Editing a minibinder against a bacterial L,D-transpeptidase domain

How does a small helical protein grip a surface made largely of loops? This site, on a bacterial L,D-TPase catalytic domain-containing protein, combines a short helix bearing leucines and alanines with loops that mix aromatic rings, small polar side chains and backbone groups. A binder has to cover the greasy parts without leaving buried polar atoms short of partners.

The target sequence is: MRSQKNRKIQKHYLMWTYLFIGISILPMCKQNTSHLYHVALTSTVDSIVVYKSKREMHVFNNHHLLKIYRIALGSNPVGKKQFQGDMKTPEGKYSINSKNPQSAYYLNLGISYPNESDKAIAKKNGKSAGGDIKIHGLPNGSGALGKAHLLSDWTHGCIAVTNEEIKELYEFVPIGTSIHLYP

The 66-residue starting minibinder is: MSEKEKNLAIARVAAKYFLEEEGLENTKEGKELRKIVEKYAKEMSPMEFIFKNADILRKELKKLLQ

All structures and binding effects here are model predictions, and experiments might show otherwise.

The binder's first helix lies against the target's helix, with Lys6 on Leu151, Ile10 on Leu145 and Leu151, Val13 on Ala148, and Tyr17 on Ala144. Its third helix meets the target's loops through Pro46, Met47, Ile50, Phe51, Asn53 and Ala54. Each variant is made from, and compared with, the best design so far.

The first variant, Lys6Gln/Ile10Ala/Met47Ala/Asn53His, is far less likely to bind, by the model, which finds no reliable pose for it. The alanines remove carbon that covered the target's leucines and its Trp154, Thr155 and His156, while histidine replaces the amide that hydrogen-bonded to target Ser142. Lost packing is a plausible cause, though no single edit can be blamed.

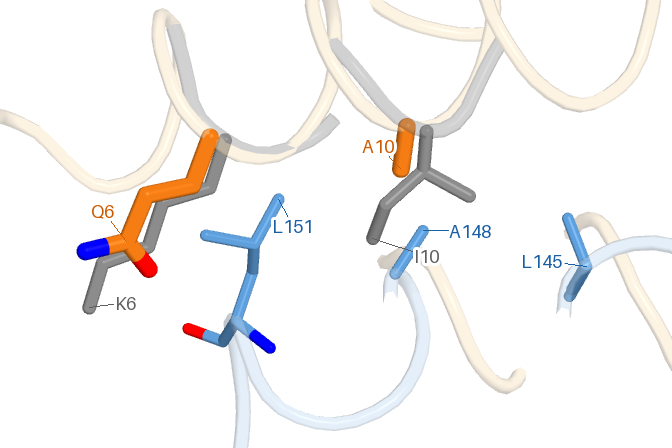
Ile10Ala and Lys6Gln overlaid on the earlier pose, with old side chains in gray, new ones in orange, and target Leu145, Ala148 and Leu151 in blue. In every panel, a dashed line is a polar contact in that particular model; the description keeps to bonds found in a majority of the models.

Lys6Tyr/Ile10Phe is predicted to impair binding severely and has no dependable placement. Both original side chains rest on target Leu151. Aromatic rings offer more nonpolar surface, but they may be too broad and rigid to share that leucine.

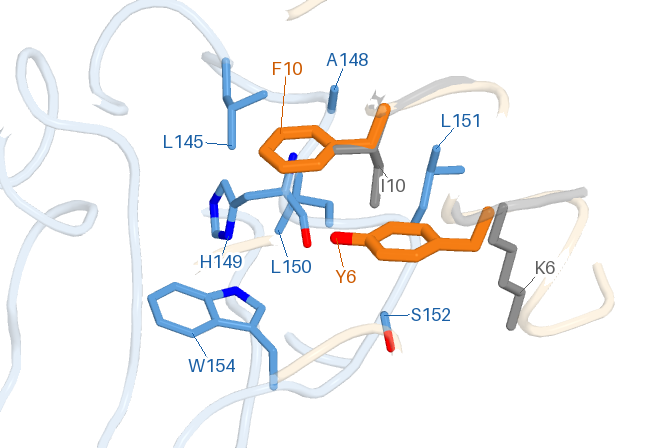
Ile10Phe and Lys6Tyr overlaid on the earlier pose, near target Leu145, Leu151 and Trp154.

Tyr17Glu/Phe51Tyr is predicted to improve binding and becomes the best design so far. Glu17 still touches target Ala144, so that contact does not require a ring, and a carboxylate may suit a spot open to water. Phe51 lay against the target's Tyr105, Pro139 and His156, whereas Tyr51, with its added hydroxyl, keeps only Pro139. These contacts do not explain the gain, and either edit could be responsible.

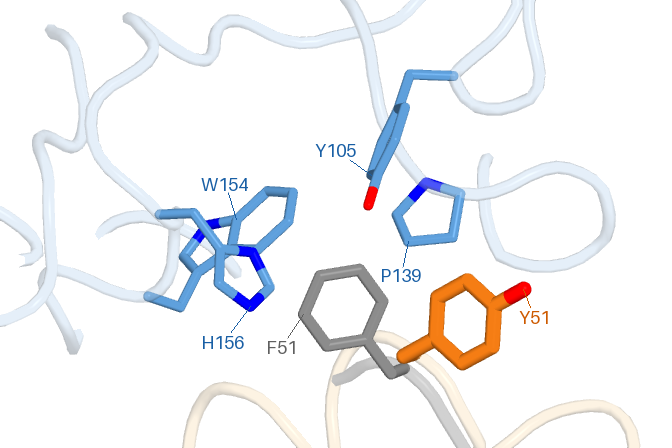
Phe51Tyr among target Tyr105, Pro139, Trp154 and His156.

With Met47Lys/Asp55Glu, predicted binding is much weaker and the pose is uncertain. Binder Asp55 has no lasting contact with the target, which makes position 47 the likelier culprit. Lysine is about as long as methionine, but it would bring a charge where a neutral chain lay against target Trp154 and His156.

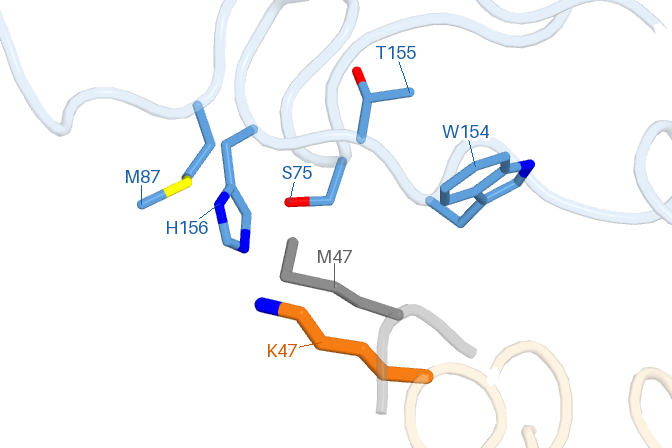
Met47Lys near target Met87, Trp154 and His156.

The calculation strongly disfavors Lys6Tyr/Met47Leu and cannot place it convincingly. Leucine keeps position 47 nonpolar, but it is shorter and branched, and may fit target Trp154 less well. Tyr6, over target Leu151, has already appeared in a poorly rated variant, so it could equally be the cause.

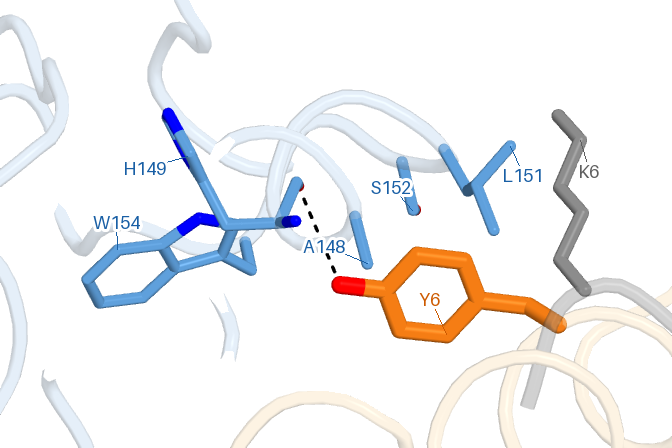
Lys6Tyr near target Ala148, Leu151 and Trp154.

Ile10Met/Val13Lys/Ala14Arg/Tyr51Glu is predicted to diminish binding, and it adopts a different pose. Met10 leaves the target's leucines for Pro77, Lys13 loses valine's hold on target Leu145 and Ala148, and Glu51 stays on target Pro139. Ala14 only grazed the target, but Arg14 forms a salt bridge with its Asp153 and hydrogen bonds to the backbone of its Ile71 and Leu150, while lying close to its similarly charged Arg55. The new polar contacts apparently fail to offset that repulsion and the lost helix packing.

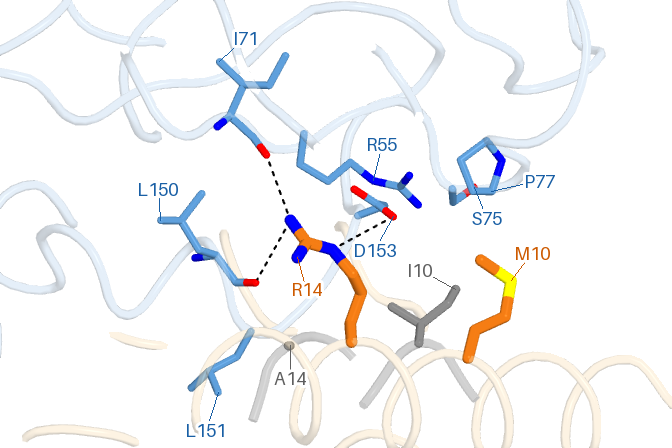
Ala14Arg and Ile10Met, with the old binder overlaid on the new pose, near target Arg55, Pro77 and Asp153.

Glu17Phe/Pro46Arg/Ile50Gln/Tyr51Phe is far less likely to bind, by the model, and no clear complex emerges. Ile50 nestles among the target's Pro139, His149 and Trp154, where a polar amide would probably be a poor substitute. Arginine also replaces a compact proline beside target Ser152, and the phenylalanines remove the polar groups at 17 and 51.

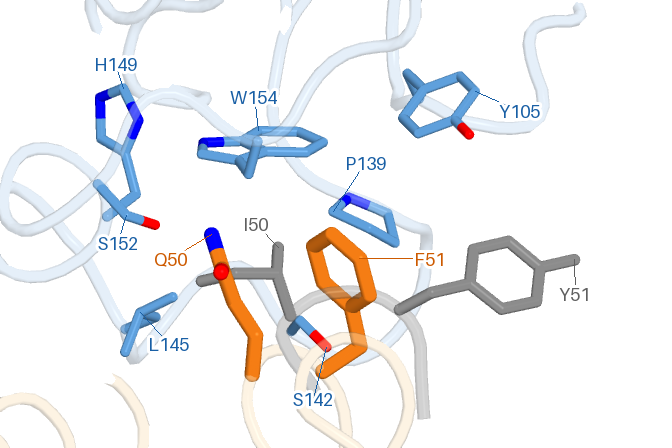
Ile50Gln and Tyr51Phe near target Tyr105, Pro139, His149 and Trp154.

Predicted binding falls sharply for Ala14Trp/Pro46Val/Tyr51Met/Asn53Ile, whose pose is unresolved. All the new side chains are hydrophobic, but each has a possible cost. Tryptophan may crowd target Leu145, valine and methionine replace rings that touched target Ser152 and Pro139, and isoleucine has no polar group to offer target Ser142.

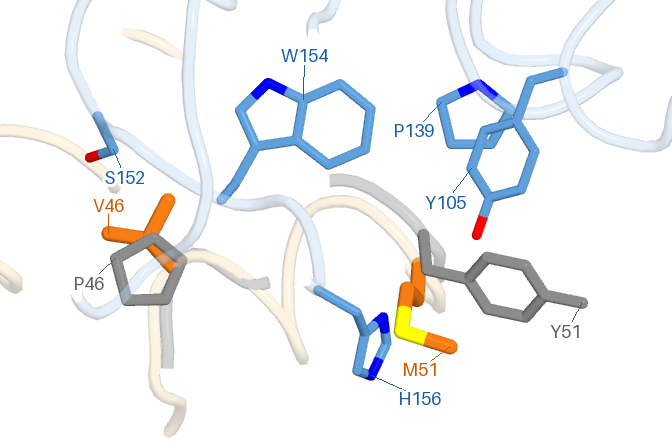
Tyr51Met and Pro46Val overlaid on the earlier pose, near target Pro139, Ser152 and Trp154.

Val13Tyr/Glu17Leu is heavily disfavored by the calculation and lacks a trustworthy pose. Val13 fits against target Leu145 and Ala148, and an alanine lets a neighboring helix approach so closely that tyrosine may not find room. Leu17 also gives up the charge beside target Ala144.

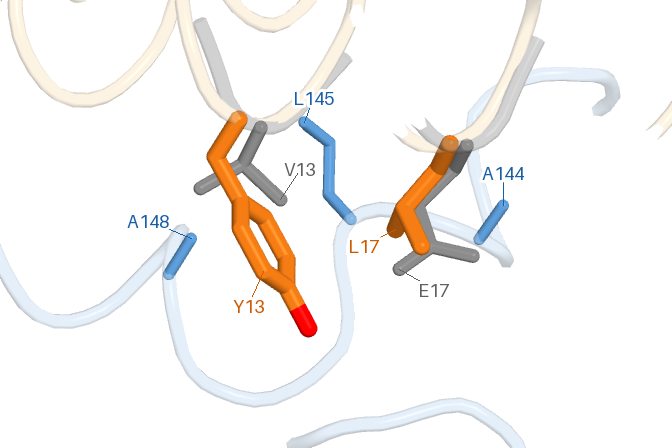
Val13Tyr and Glu17Leu facing target Ala144, Leu145 and Ala148.

For Ala9Leu/Val13Met/Ile50Glu/Ala54Glu, predicted binding is again much weaker, with no settled pose. One carboxylate would enter Ile50's largely nonpolar niche, and another would press on target Gly141, where alanine fit. Shielding those charges from water is probably costly, which leaves the effect of the longer chains at 9 and 13 unknown.

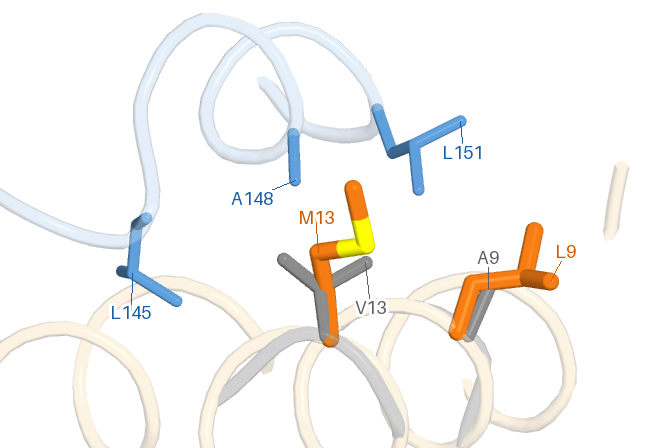
Val13Met and Ala9Leu overlaid on the earlier pose, facing target Leu145, Ala148 and Leu151.

Ala9Val/Pro46Leu is predicted to diminish binding greatly, and its placement is unreliable. Ala9 only brushes target Leu151, so valine is a modest addition there. Pro46 touches target Ser152 near the start of the binder's third helix, where proline's rigid ring may help set the backbone. Losing it could matter, although the two edits are not tested apart.

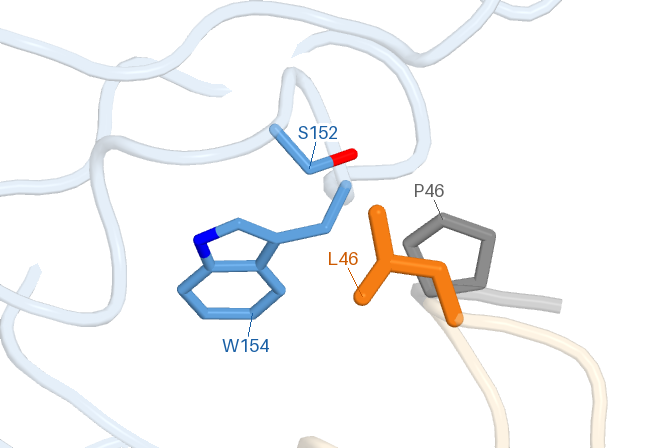
Pro46Leu beside target Ser152 and Trp154.

The model rates Val13Leu/Pro46Phe/Met47His/Asn53Thr far less likely to bind and gives it no firm position. The edits add bulk against target Ala148 and Ser152, put a stiff polar ring where methionine met target Trp154, and shorten the side chain that reached target Ser142. Any of these could spoil the fit.

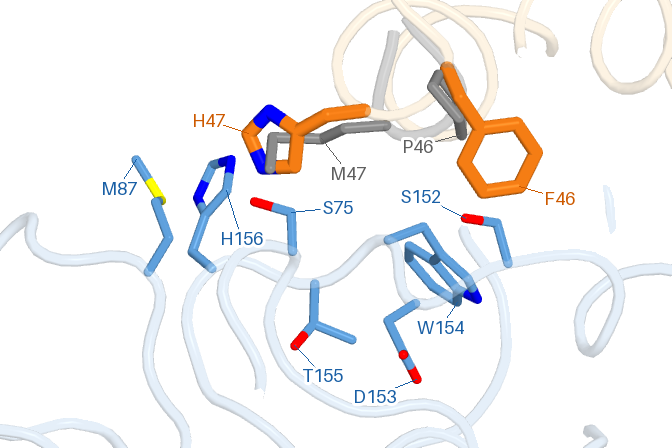
Met47His and Pro46Phe near target Ser152, Trp154 and His156.

Ile10Met/Ile50Leu/Tyr51Lys/Ile56Val is predicted to impair binding badly, leaving the pose in doubt. The edits at 10 and 50 keep the greasy character but alter the shapes facing the target's leucines and Trp154. Lys51 puts a charged chain in place of the ring on target Pro139, while binder position 56 had no regular contact. Shape may matter here, but the lysine clouds that lesson.

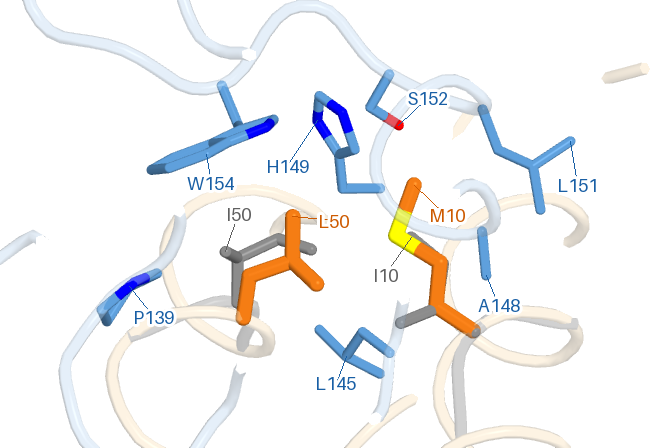
Ile10Met and Ile50Leu overlaid on the earlier pose, near target Pro139, Leu145, Leu151 and Trp154.

Lys6Tyr/Ala9Asp/Glu17Tyr/Ile50Met is strongly disfavored by the calculation, with no credible pose. Tyrosine and a charged aspartate would both border target Leu151, and the ring returns beside target Ala144. Flexible methionine may also fill the space by target Pro139 and Trp154 less snugly than isoleucine does.

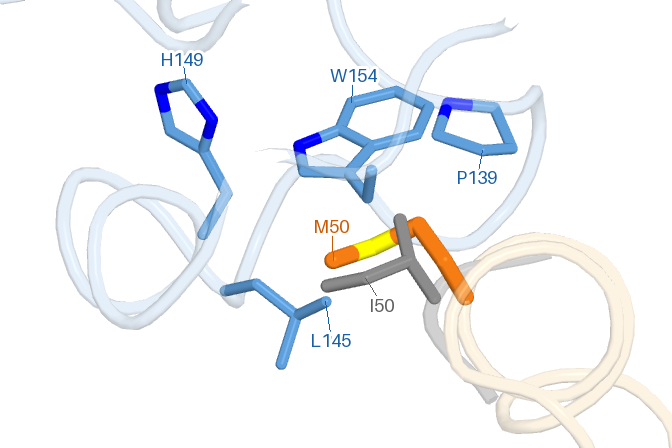
Ile50Met among target Pro139, Leu145, His149 and Trp154.

Asn7Val/Ala9Ile/Thr27Ser/Glu43Lys is predicted to boost binding greatly and becomes the best design so far. Ile9 now rests against target Leu151, which alanine hardly reached. Binder positions 7, 27 and 43 make no sustained target contact before or after, though they could affect the binder's fold or charge. The third helix's contacts also change: Met47 gains target Ser75 and loses His156, Pro46 leaves target Ser152, and Tyr51 leaves target Pro139. Better coverage of Leu151 is a tempting explanation, but Ile9 is never tested alone, and leucine and valine there appeared in poorly rated variants with other edits.

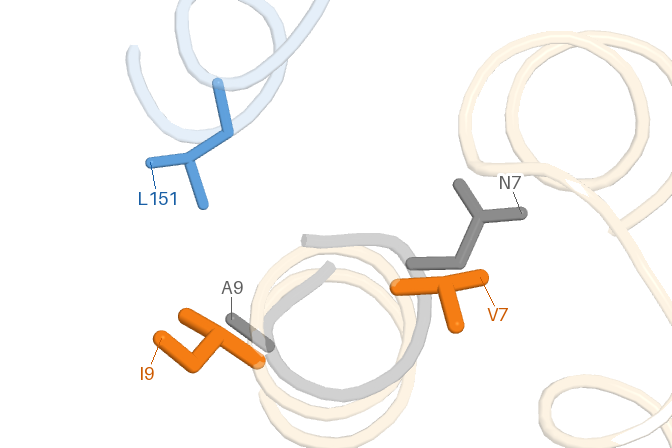
Ala9Ile and Asn7Val, shown with target Leu151.

This variant is the best overall, with a confidently modelled interface and much stronger predicted binding than the start. It carries Asn7Val/Ala9Ile/Tyr17Glu/Thr27Ser/Glu43Lys/Phe51Tyr.

The final sequence is: MSEKEKVLIIARVAAKEFLEEEGLENSKEGKELRKIVEKYAKKMSPMEFIYKNADILRKELKKLLQ

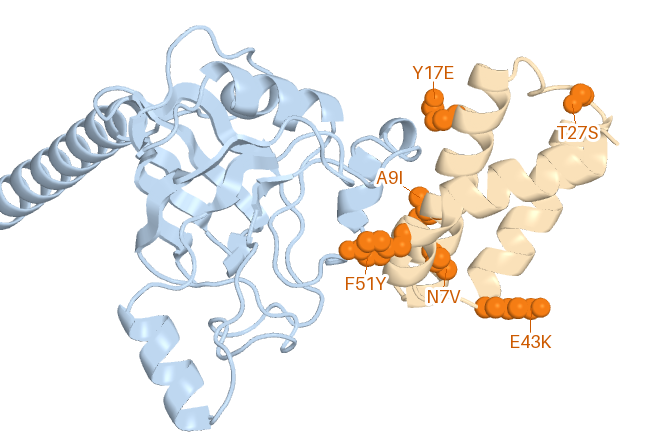
The whole final complex, with the target in pale blue, the binder in pale orange, and side chains that differ from the start as orange spheres.

Against the target's helix, the predictions favor close aliphatic packing. The binder's Lys6, Ile9 and Ile10 surround Leu151, compact Val13 covers Leu145 and Ala148, and Glu17 sits by Ala144. Against the loops, they favor flexible Met47 on Ser75 and Trp154, branched Ile50 among Pro139, Leu145 and Trp154, and small Ala54 over Gly141. Polar groups belong where they have partners: binder Asn53 hydrogen-bonds to target Ser142, and in the final model binder Tyr51 lies against the target's Tyr105, Trp154 and His156, hydrogen-bonding to His156 and the backbone of Trp154.

Because edits always come in groups, the cautions are provisional. The predictions favor keeping the binder's Pro46, Met47, Ile50 and Asn53, and avoiding aromatic bulk at 6, 10 and 13, alanine at 10 and 47, and charge at 13, 47, 50, 51 and 54.